Redesigning a nanobody against a Lactiplantibacillus plantarum transcription regulator

The target, a transcription regulator from Lactiplantibacillus plantarum or possibly one domain of it, has the sequence: MFTITATAQKYGVSNNALRYYESVGLIGPIKRDQNGIRQFSASDQEMVNRIVHLRQLGASIKEIQQYSFRPEEVTLERTVALKKISVTSKRRSRSTRGAN

The starting binder, a nanobody (VHH), has the sequence: QVQLQESGGGLVQPGGSLRLSCAASGSISKNNAMGWYRQTPGNQRELVATITYQGRAYYADSLKGRFTISRENAENTVYLQMNSLKPEDTAIYYCKYEDYENEYTSYDYWGQGTQVTVSS

Predicted structure:
């Protein structure tokens, strides 16, 4: 179980981003201890990792929401989305690296 | 700017019930969470319950089963139904509104609090 700050540090995002992901239903609801402090489980952290990865590949929050709301298809839809994003992102990544 | 108006607090006997409400007005977005916190003198505010705009609720473990949070999005109002009240539930109850504009920007607002007293 990780705090929001520890989770944010581990996955390279801000606390605000994690709260936003929870608010739009991409993660959680995140369990809180008796003091109200968010406690990110292993499965919560796995979902954060997936969201961060898709965002780095250029997926919008709306796109991630579409895939996240179909649990049985999540792995298949993620594979299809990553293939589509990977083709676009490989072109964008090569362009970004070369633009310097 | 968001303004919060709380109501429903008061004095109640142990075992009784109260329903708190909190209406949010002003610049209300569709991506928000509302919730209730409580505070006793000399202690930090503790979470009671929170609910997202989409209706996903979370409760502090110690209160699970006695309290129910709900919301009416058409009126931007959150409710806390408190049943089987105990003297330990005596506190100032605060409404919180969290507005999440995007991954980078959010705004938090607090109500002024409403007193709940559970006394035999």
């Amino acid at each position: 179980m990780f705090t929001i700050t520890a989770t944010a540090q581990k996955y390279g995002v801000s606390n605000n981003a994690l709260r936003y992901y929870e608010s739009v239903g991409l993660i959680g609801p995140i369990k809180r201890d008796q003091n109200g402090i968010r406690q990110f489980s292993a499965s919560d952290q796995e979902m954060v990792n997936r969201i961060v990865h898709l965002r780095q590949l250029g997926a919008s929050i709306k796109e991630i929401q579409q895939y996240s709301f179909r649990p049985e298809e999540v792995t298949l839809e993620r594979t299809v989305a990553l293939k589509k994003i990977s083709v676009t992102s490989k072109r964008r990544s090569r362009s970004t690296r070369g633009a310097n | 700017q968001v303004q919060l108006q709380e109501s429903g607090g008061g004095l109640v006997q142990p075992g009784g019930s109260l329903r708190l409400s909190c209406a949010a007005s002003g610049s209300i977005s569709k991506n928000n969470a509302m919730g209730w916190y409580r505070q006793t003198p000399g202690n930090q505010r503790e979470l009671v319950a929170t609910i997202t705009y989409q209706g996903r609720a979370y409760y502090a473990d110690s209160l699970k089963g006695r309290f129910t949070i709900s919301r009416e999005n058409a009126e931007n109002t959150v409710y806390l139904q408190m049943n089987s009240l105990k003297p330990e539930d005596t506190a100032i109850y605060y409404c919180k509104y969290e507005d999440y504009e995007n991954e980078y920007t959010s705004y938090d607002y607090w109500g002024q609090g409403t007193q709940v007293t559970v006394s035999s």

The site combines helical target residues (N16, A17, R19 to S23, and R55) with a loop running from G28 to G36. The binder's CDR3 addresses the helical part. Its E103 forms a salt bridge with target R55, hydrogen-bonds to Y21, lies against Y20 and Y21, and makes backbone hydrogen bonds with N16 and A17. Binder N102 and S106 also bond to target N16, while Y100 rests on R19, Y20 and S23. In CDR1, N31 bonds to target S23. The target's loop meets R56 and Y58 of CDR2 and the framework residue L47.

All structures and binding outcomes here are computed, not measured in the laboratory. Residues are numbered sequentially along each chain, not by an antibody scheme. Each candidate is made from, and compared with, the best design so far, called the template.

Candidate 1. The N31→T variant is predicted to bind about as well as the template. The CDR1 asparagine hydrogen-bonds to target S23, whereas the shorter threonine only grazes S23 and V24. That bond therefore appears dispensable. The template is unchanged.

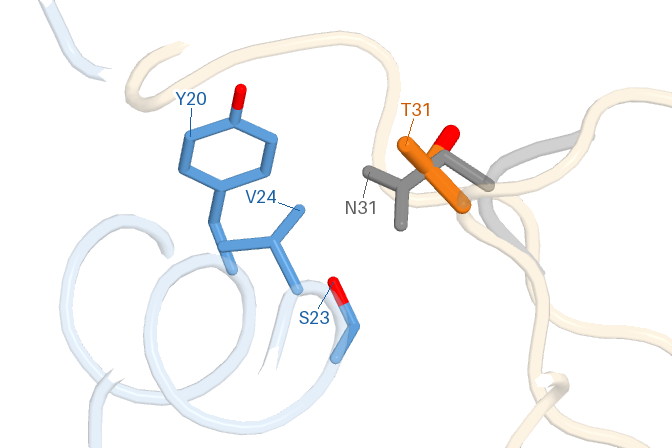
N31→T beside target Y20, S23 and V24, with the old side chain in gray, the new one in orange and target residues in blue. Dashes in these pictures mark polar contacts in a single prediction; only those that persist from model to model count as bonds in the text.

Candidate 2. N31→L/E103→I weakens predicted binding. Both changes replace polar groups with hydrocarbon, and the complex can no longer be modelled reliably. Leucine cannot bond to target S23, and isoleucine cannot pair with target R55 or Y21. Since the S23 bond appears dispensable, the lost glutamate is the likelier cause, although the changes are not separated. Neither is kept.

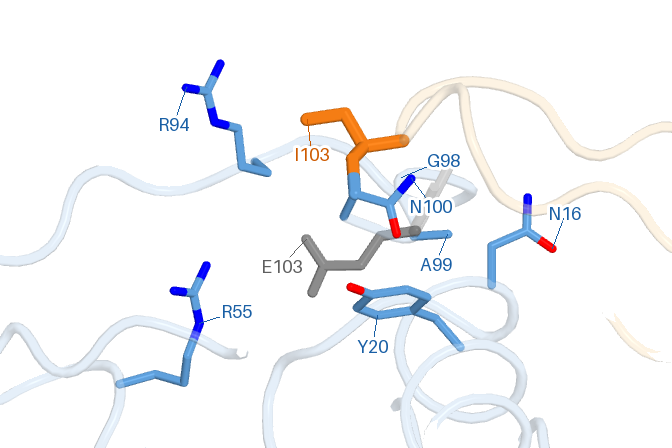
E103→I with target N16, Y20 and R55 among the residues drawn.

Candidate 3. Y58→N seems, by computation, to leave affinity intact. The CDR2 tyrosine lies against target K31 and R32 and hydrogen-bonds to the R32 backbone. The variant's placement is uncertain, so what the asparagine does instead is unknown. The template retains tyrosine.

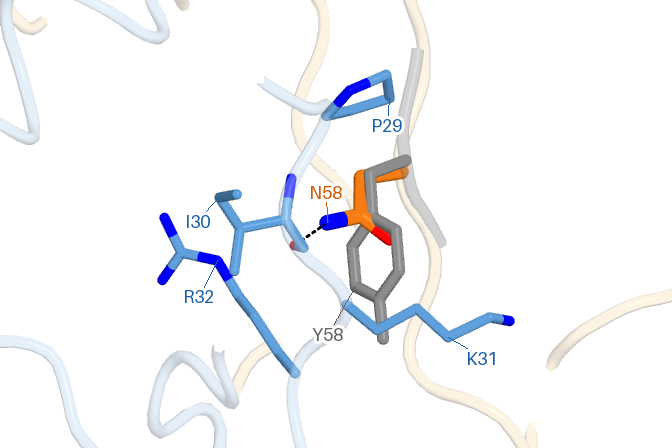
Y58→N beside the target loop from P29 to R32.

Candidate 4. The Y58→D variant is no different from the template in predicted binding. Aspartate gives up the ring's packing and hydrogen bond and only skims target P29 to R32, forming no salt bridge despite the nearby positive charges. Elsewhere, binder Q54 gains a hydrogen bond to the backbone of target S23, which may compensate. The change is not adopted, but position 58 does not seem to need a ring.

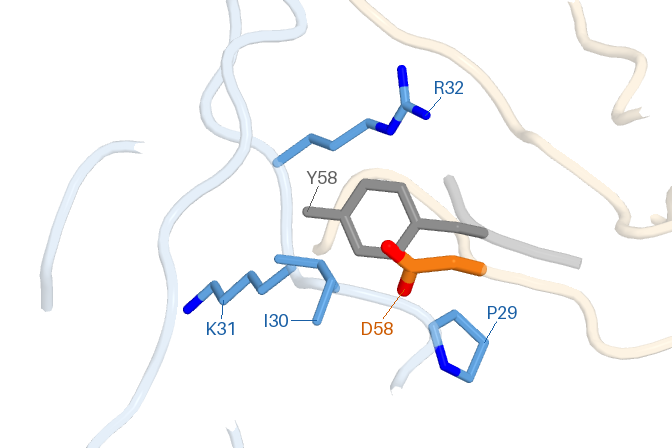
Y58→D beside target P29, I30, K31 and R32.

Candidate 5. A57→Y/E103→D/T105→Q weakens modelled binding. In the template, A57 of CDR2 has no stable contact, and T105 of CDR3 only brushes target N16. Aspartate preserves the charge at 103 but is one methylene shorter, so it may fail to reach target R55 and Y21. With three changes and no dependable structure, this remains conjecture. The template stands.

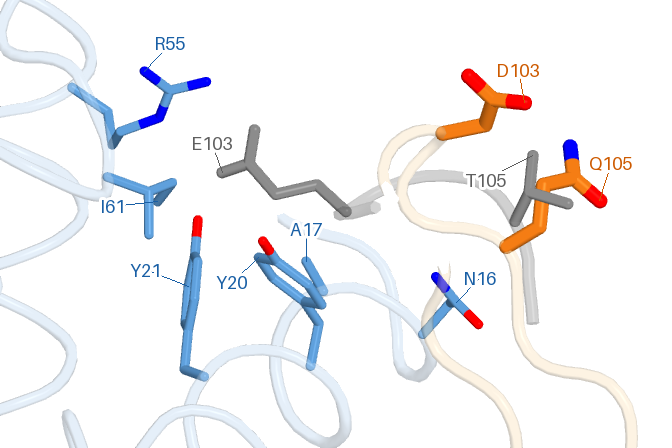
E103→D and T105→Q laid onto the template's pose, with target N16, A17, Y20, Y21 and R55.

Candidate 6. N31→Y/Y104→T is expected to diminish affinity. A large ring replaces the asparagine that bonds to target S23, while CDR3 loses a ring that only lightly touches target N16 and R55. The variant has no well-defined pose. Crowding at 31 or an altered CDR3 shape could be responsible, and both changes are discarded.

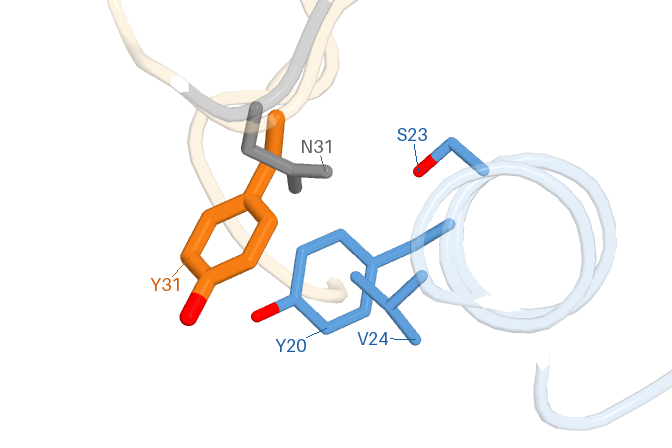
N31→Y beside target Y20, S23 and V24.

Candidate 7. The E103→H/Y104→T/S106→G variant is a weaker predicted binder than the template. Histidine lacks the negative charge that pairs with target R55, glycine lacks the serine's hydroxyl near target N16, and threonine removes the marginal ring at 104. No reliable complex emerges, and the loss cannot be assigned to one change. None is retained.

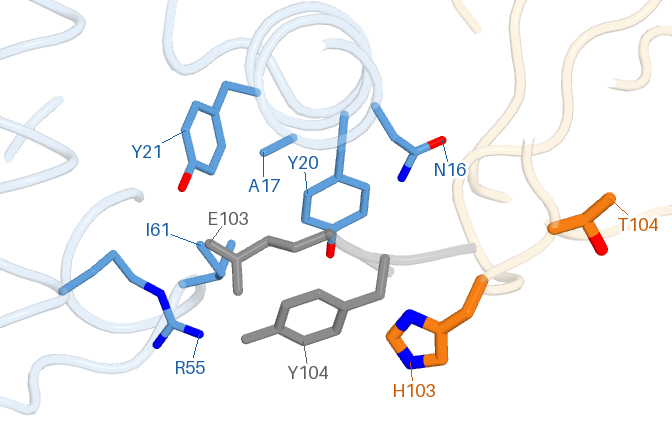
E103→H and Y104→T laid onto the template's pose, with target N16, A17, Y20, Y21 and R55.

Candidate 8. E103→W weakens predicted binding. This change isolates position 103. Tryptophan might in principle stack with target Y20 and Y21, but it is bulky and cannot form the salt bridge to R55, and the binder finds no settled position. This part of the site appears to need the glutamate's charge or slender shape more than added aromatic surface. E103 stays.

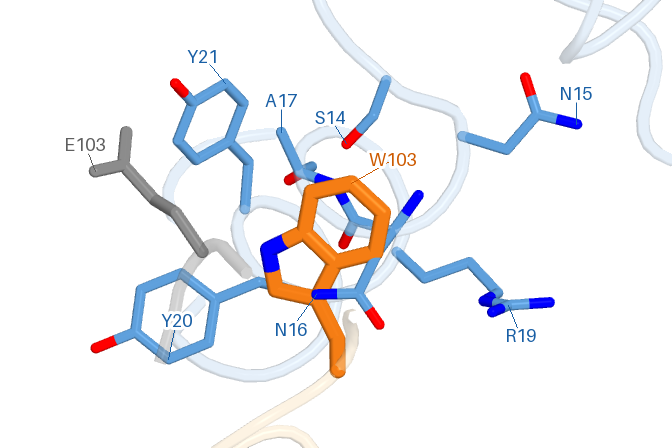
E103→W laid onto the template's pose, with target N16, A17, Y20 and Y21 among the residues drawn.

Candidate 9. Q54→L/E103→Y seems to lower affinity in the model. Q54 of CDR2 makes only glancing contact with target S23, so the larger sacrifice is probably the glutamate's network. Tyrosine can hydrogen-bond but offers no charge to target R55. The variant's pose is unresolved, and the template is kept.

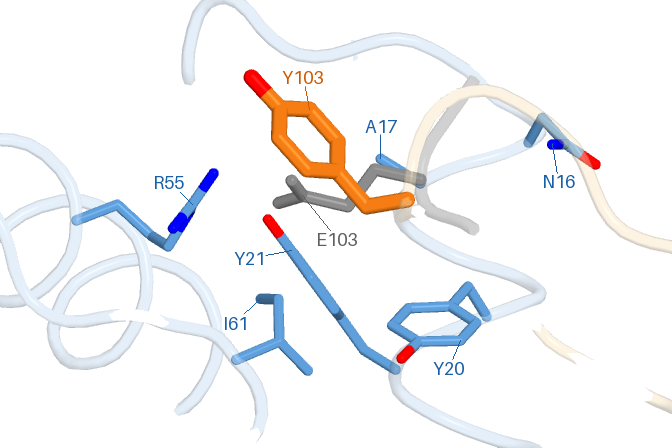
E103→Y with target N16, A17, Y20, Y21 and R55.

Candidate 10. The D99→Y variant is a stronger predicted binder than the template. Neither residue at this CDR3 position holds a steady contact with the target, and binder Y58 actually loses its packing against target K31 and its bond to the R32 backbone. The contacts do not explain the gain, though an indirect effect on CDR3 shape or charge is possible. This variant becomes the template.

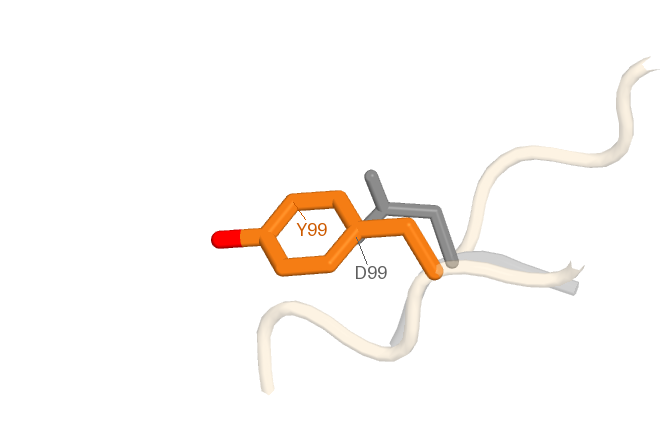
D99→Y, with no target residue close enough to be drawn.

Candidate 11. E103→R greatly weakens predicted binding. In the new template, the glutamate still lies against target A17, Y20 and Y21 and pairs with R55. Arginine would set a positive charge against that positive partner, and the variant cannot be placed with confidence. Charge repulsion is a plausible reason for so large a loss. The change is rejected.

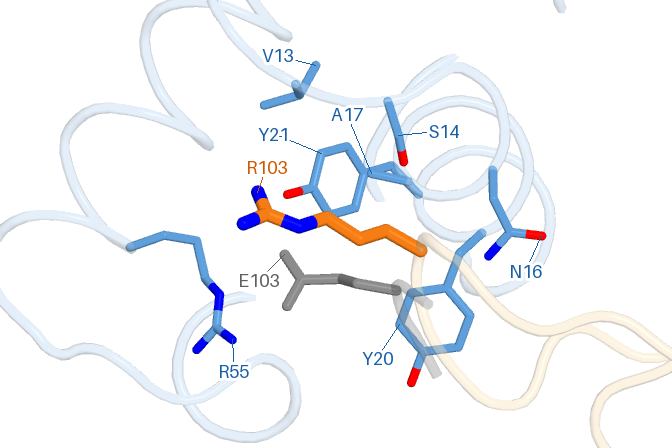
E103→R laid onto the template's pose, with target N16, A17, Y20, Y21 and R55 among the residues drawn.

Candidate 12. R56→S/Y58→L/Y100→W is expected to diminish affinity sharply. In this template, binder R56 bonds to the backbone of target E22, Y58 bonds to E22 and rests on P29, and Y100 lies against R19 and S23. Serine lacks arginine's reach, leucine has no hydroxyl, and tryptophan needs more room than tyrosine. No trustworthy structure shows which matters most, and all three are dropped.

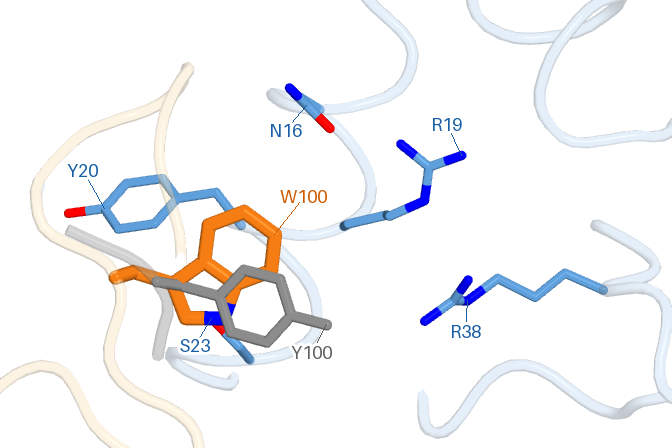
Y100→W with target N16, R19, Y20, S23 and R38.

Candidate 13. The Y104→I/S106→R variant is a far weaker predicted binder than the template. Y104 only brushes target N16, while S106 hydrogen-bonds to it. Arginine at 106 would bring a positive charge near target R19, and the branched isoleucine might distort the turn beside binder E103. The pose is too uncertain to decide between these explanations. The template stands.

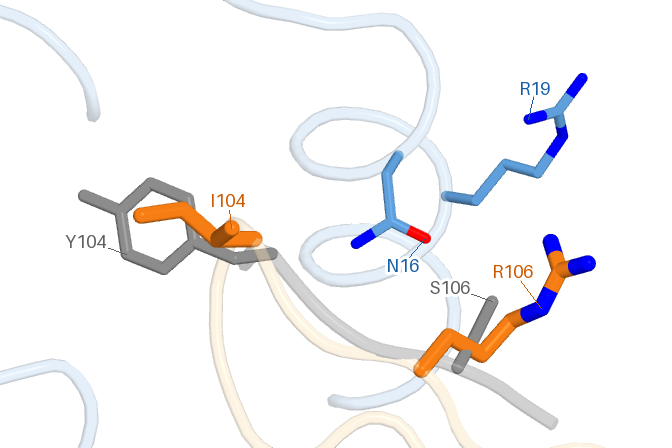
S106→R and Y104→I near target N16 and R19.

Candidate 14. T105→N/S106→Y leaves predicted binding essentially unchanged. Position 105 grazes target N16 before and after. Tyrosine at 106 gives up the serine's hydrogen bond for a light touch on N16, while binder Y100 gains packing against that residue. Position 106 can thus accept bulk, at least in this pairing, which suggests that size alone does not explain candidate 13. Neither change is carried forward.

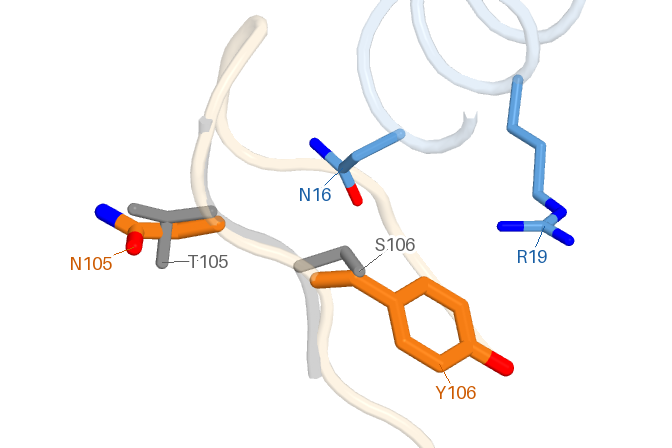
S106→Y and T105→N near target N16 and R19.

Candidate 15. A33→I/Y104→K/S106→G is predicted to enhance affinity greatly. The CDR1 alanine has no lasting contact, but isoleucine reaches target E22 and S23. K104 remains marginal, and G106 bonds to target N16 through its backbone. The pose also shifts. Binder L47 gains a backbone-to-backbone bond with target Q34, and T50 settles against target R32. Binder N31 trades its S23 bond for packing on target V24, and D61 leaves target Q34. Better filling at 33 and a more flexible CDR3 are plausible contributors, but no change is tested alone. All three enter the template.

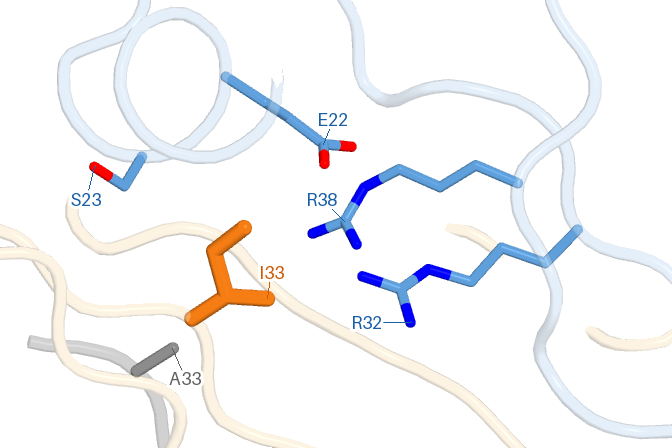
A33→I with target E22, S23, R32 and R38.

Candidate 16. The N31→H/N102→A/T105→N variant is a weaker predicted binder than the template. Histidine extends the packing at 31 from target V24 to Y20, and position 105 stays peripheral. However, A102 merely skims target N16 and Y20, and the backbone bond from 102 to N16 disappears. So do the backbone bonds from binder E103 to N16 and A17 and from G106 to N16, with only one new bond, from K104 to N16, in return. Alanine has the same backbone groups as asparagine, so the losses suggest that CDR3 has moved out of register. The changes are not kept.

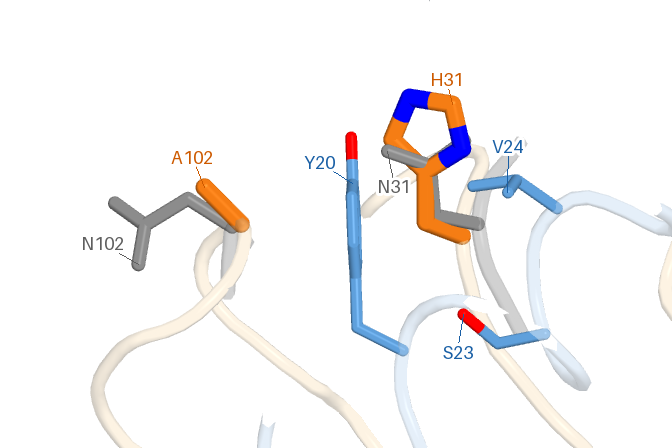
N31→H and N102→A, with target Y20, S23 and V24.

Candidate 17. N31→T/Y58→N strengthens predicted binding. Threonine lies against target Y20 as well as V24. In the template, Y58 is back against target K31 and R32, bonded to the R32 backbone; asparagine instead rests on P29 and bonds to the I30 backbone. Each change is neutral alone in the starting design, so the benefit may depend on their combination or on the changes adopted since. Both are kept.

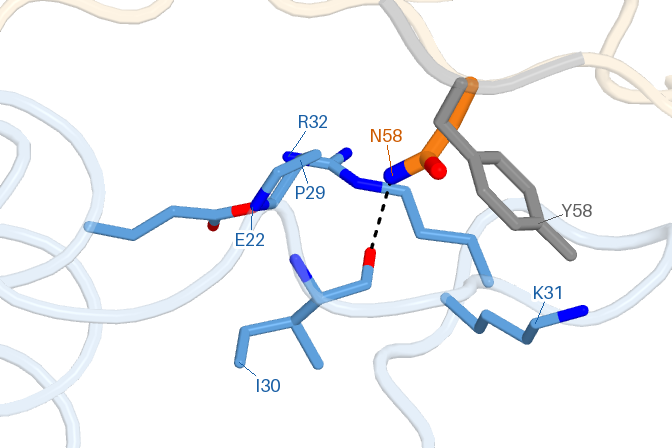
Y58→N with target E22 and the loop from P29 to R32.

Candidate 17 is the best design overall, carrying N31→T/A33→I/Y58→N/D99→Y/Y104→K/S106→G. It is predicted to bind far better than the starting nanobody, and its interface is modelled with confidence.

Its sequence is: QVQLQESGGGLVQPGGSLRLSCAASGSISKTNIMGWYRQTPGNQRELVATITYQGRANYADSLKGRFTISRENAENTVYLQMNSLKPEDTAIYYCKYEYYENEKTGYDYWGQGTQVTVSS

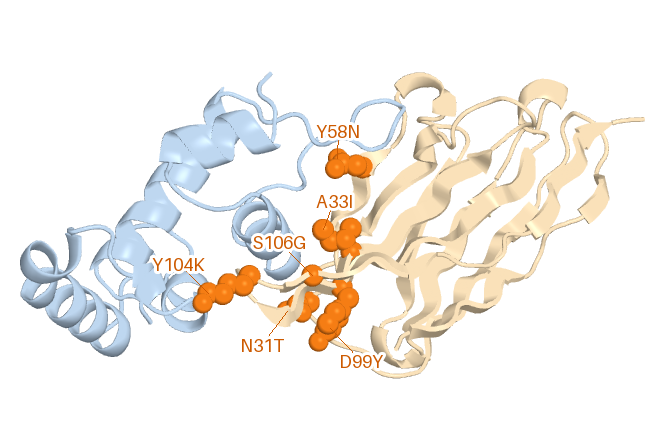
The final complex, with the target in pale blue, the binder in pale orange and the side chains that differ from the start as orange spheres.

For this target, the predictions most clearly favor glutamate at binder position 103, where it pairs with target R55 and bonds to Y21. Every candidate that replaces it fares worse, including the two in which tryptophan or arginine is the only change. They also favor a CDR3 whose backbone at 102, 103 and 106 bonds to target N16 and A17, with Y100 lying across R19, Y20 and S23. Tyrosine at 99 helps without steady contact.

Against the target's Y20 to V24 stretch, the favored binder has compact, branched side chains, threonine at 31 and isoleucine at 33, while Q54 bonds to the S23 backbone. The target's loop is met by polar groups that bond to its backbone, R56 to G28 and N58 to I30, and by the backbone of L47 at Q34. Target R32 is surrounded by binder Y37, L47, T50 and E98. That glutamate pairs with both R32 and R38, although binder K96 leaves a like charge close to R32.

The clearest things to avoid are positive charge or a bulky ring at 103, followed by changes that disturb the CDR3 backbone bonds. Larger residues at 31, alanine at 102, arginine at 106 and the joint replacement of R56, Y58 and Y100 also warrant caution, though each appears only in combined changes that weaken predicted binding.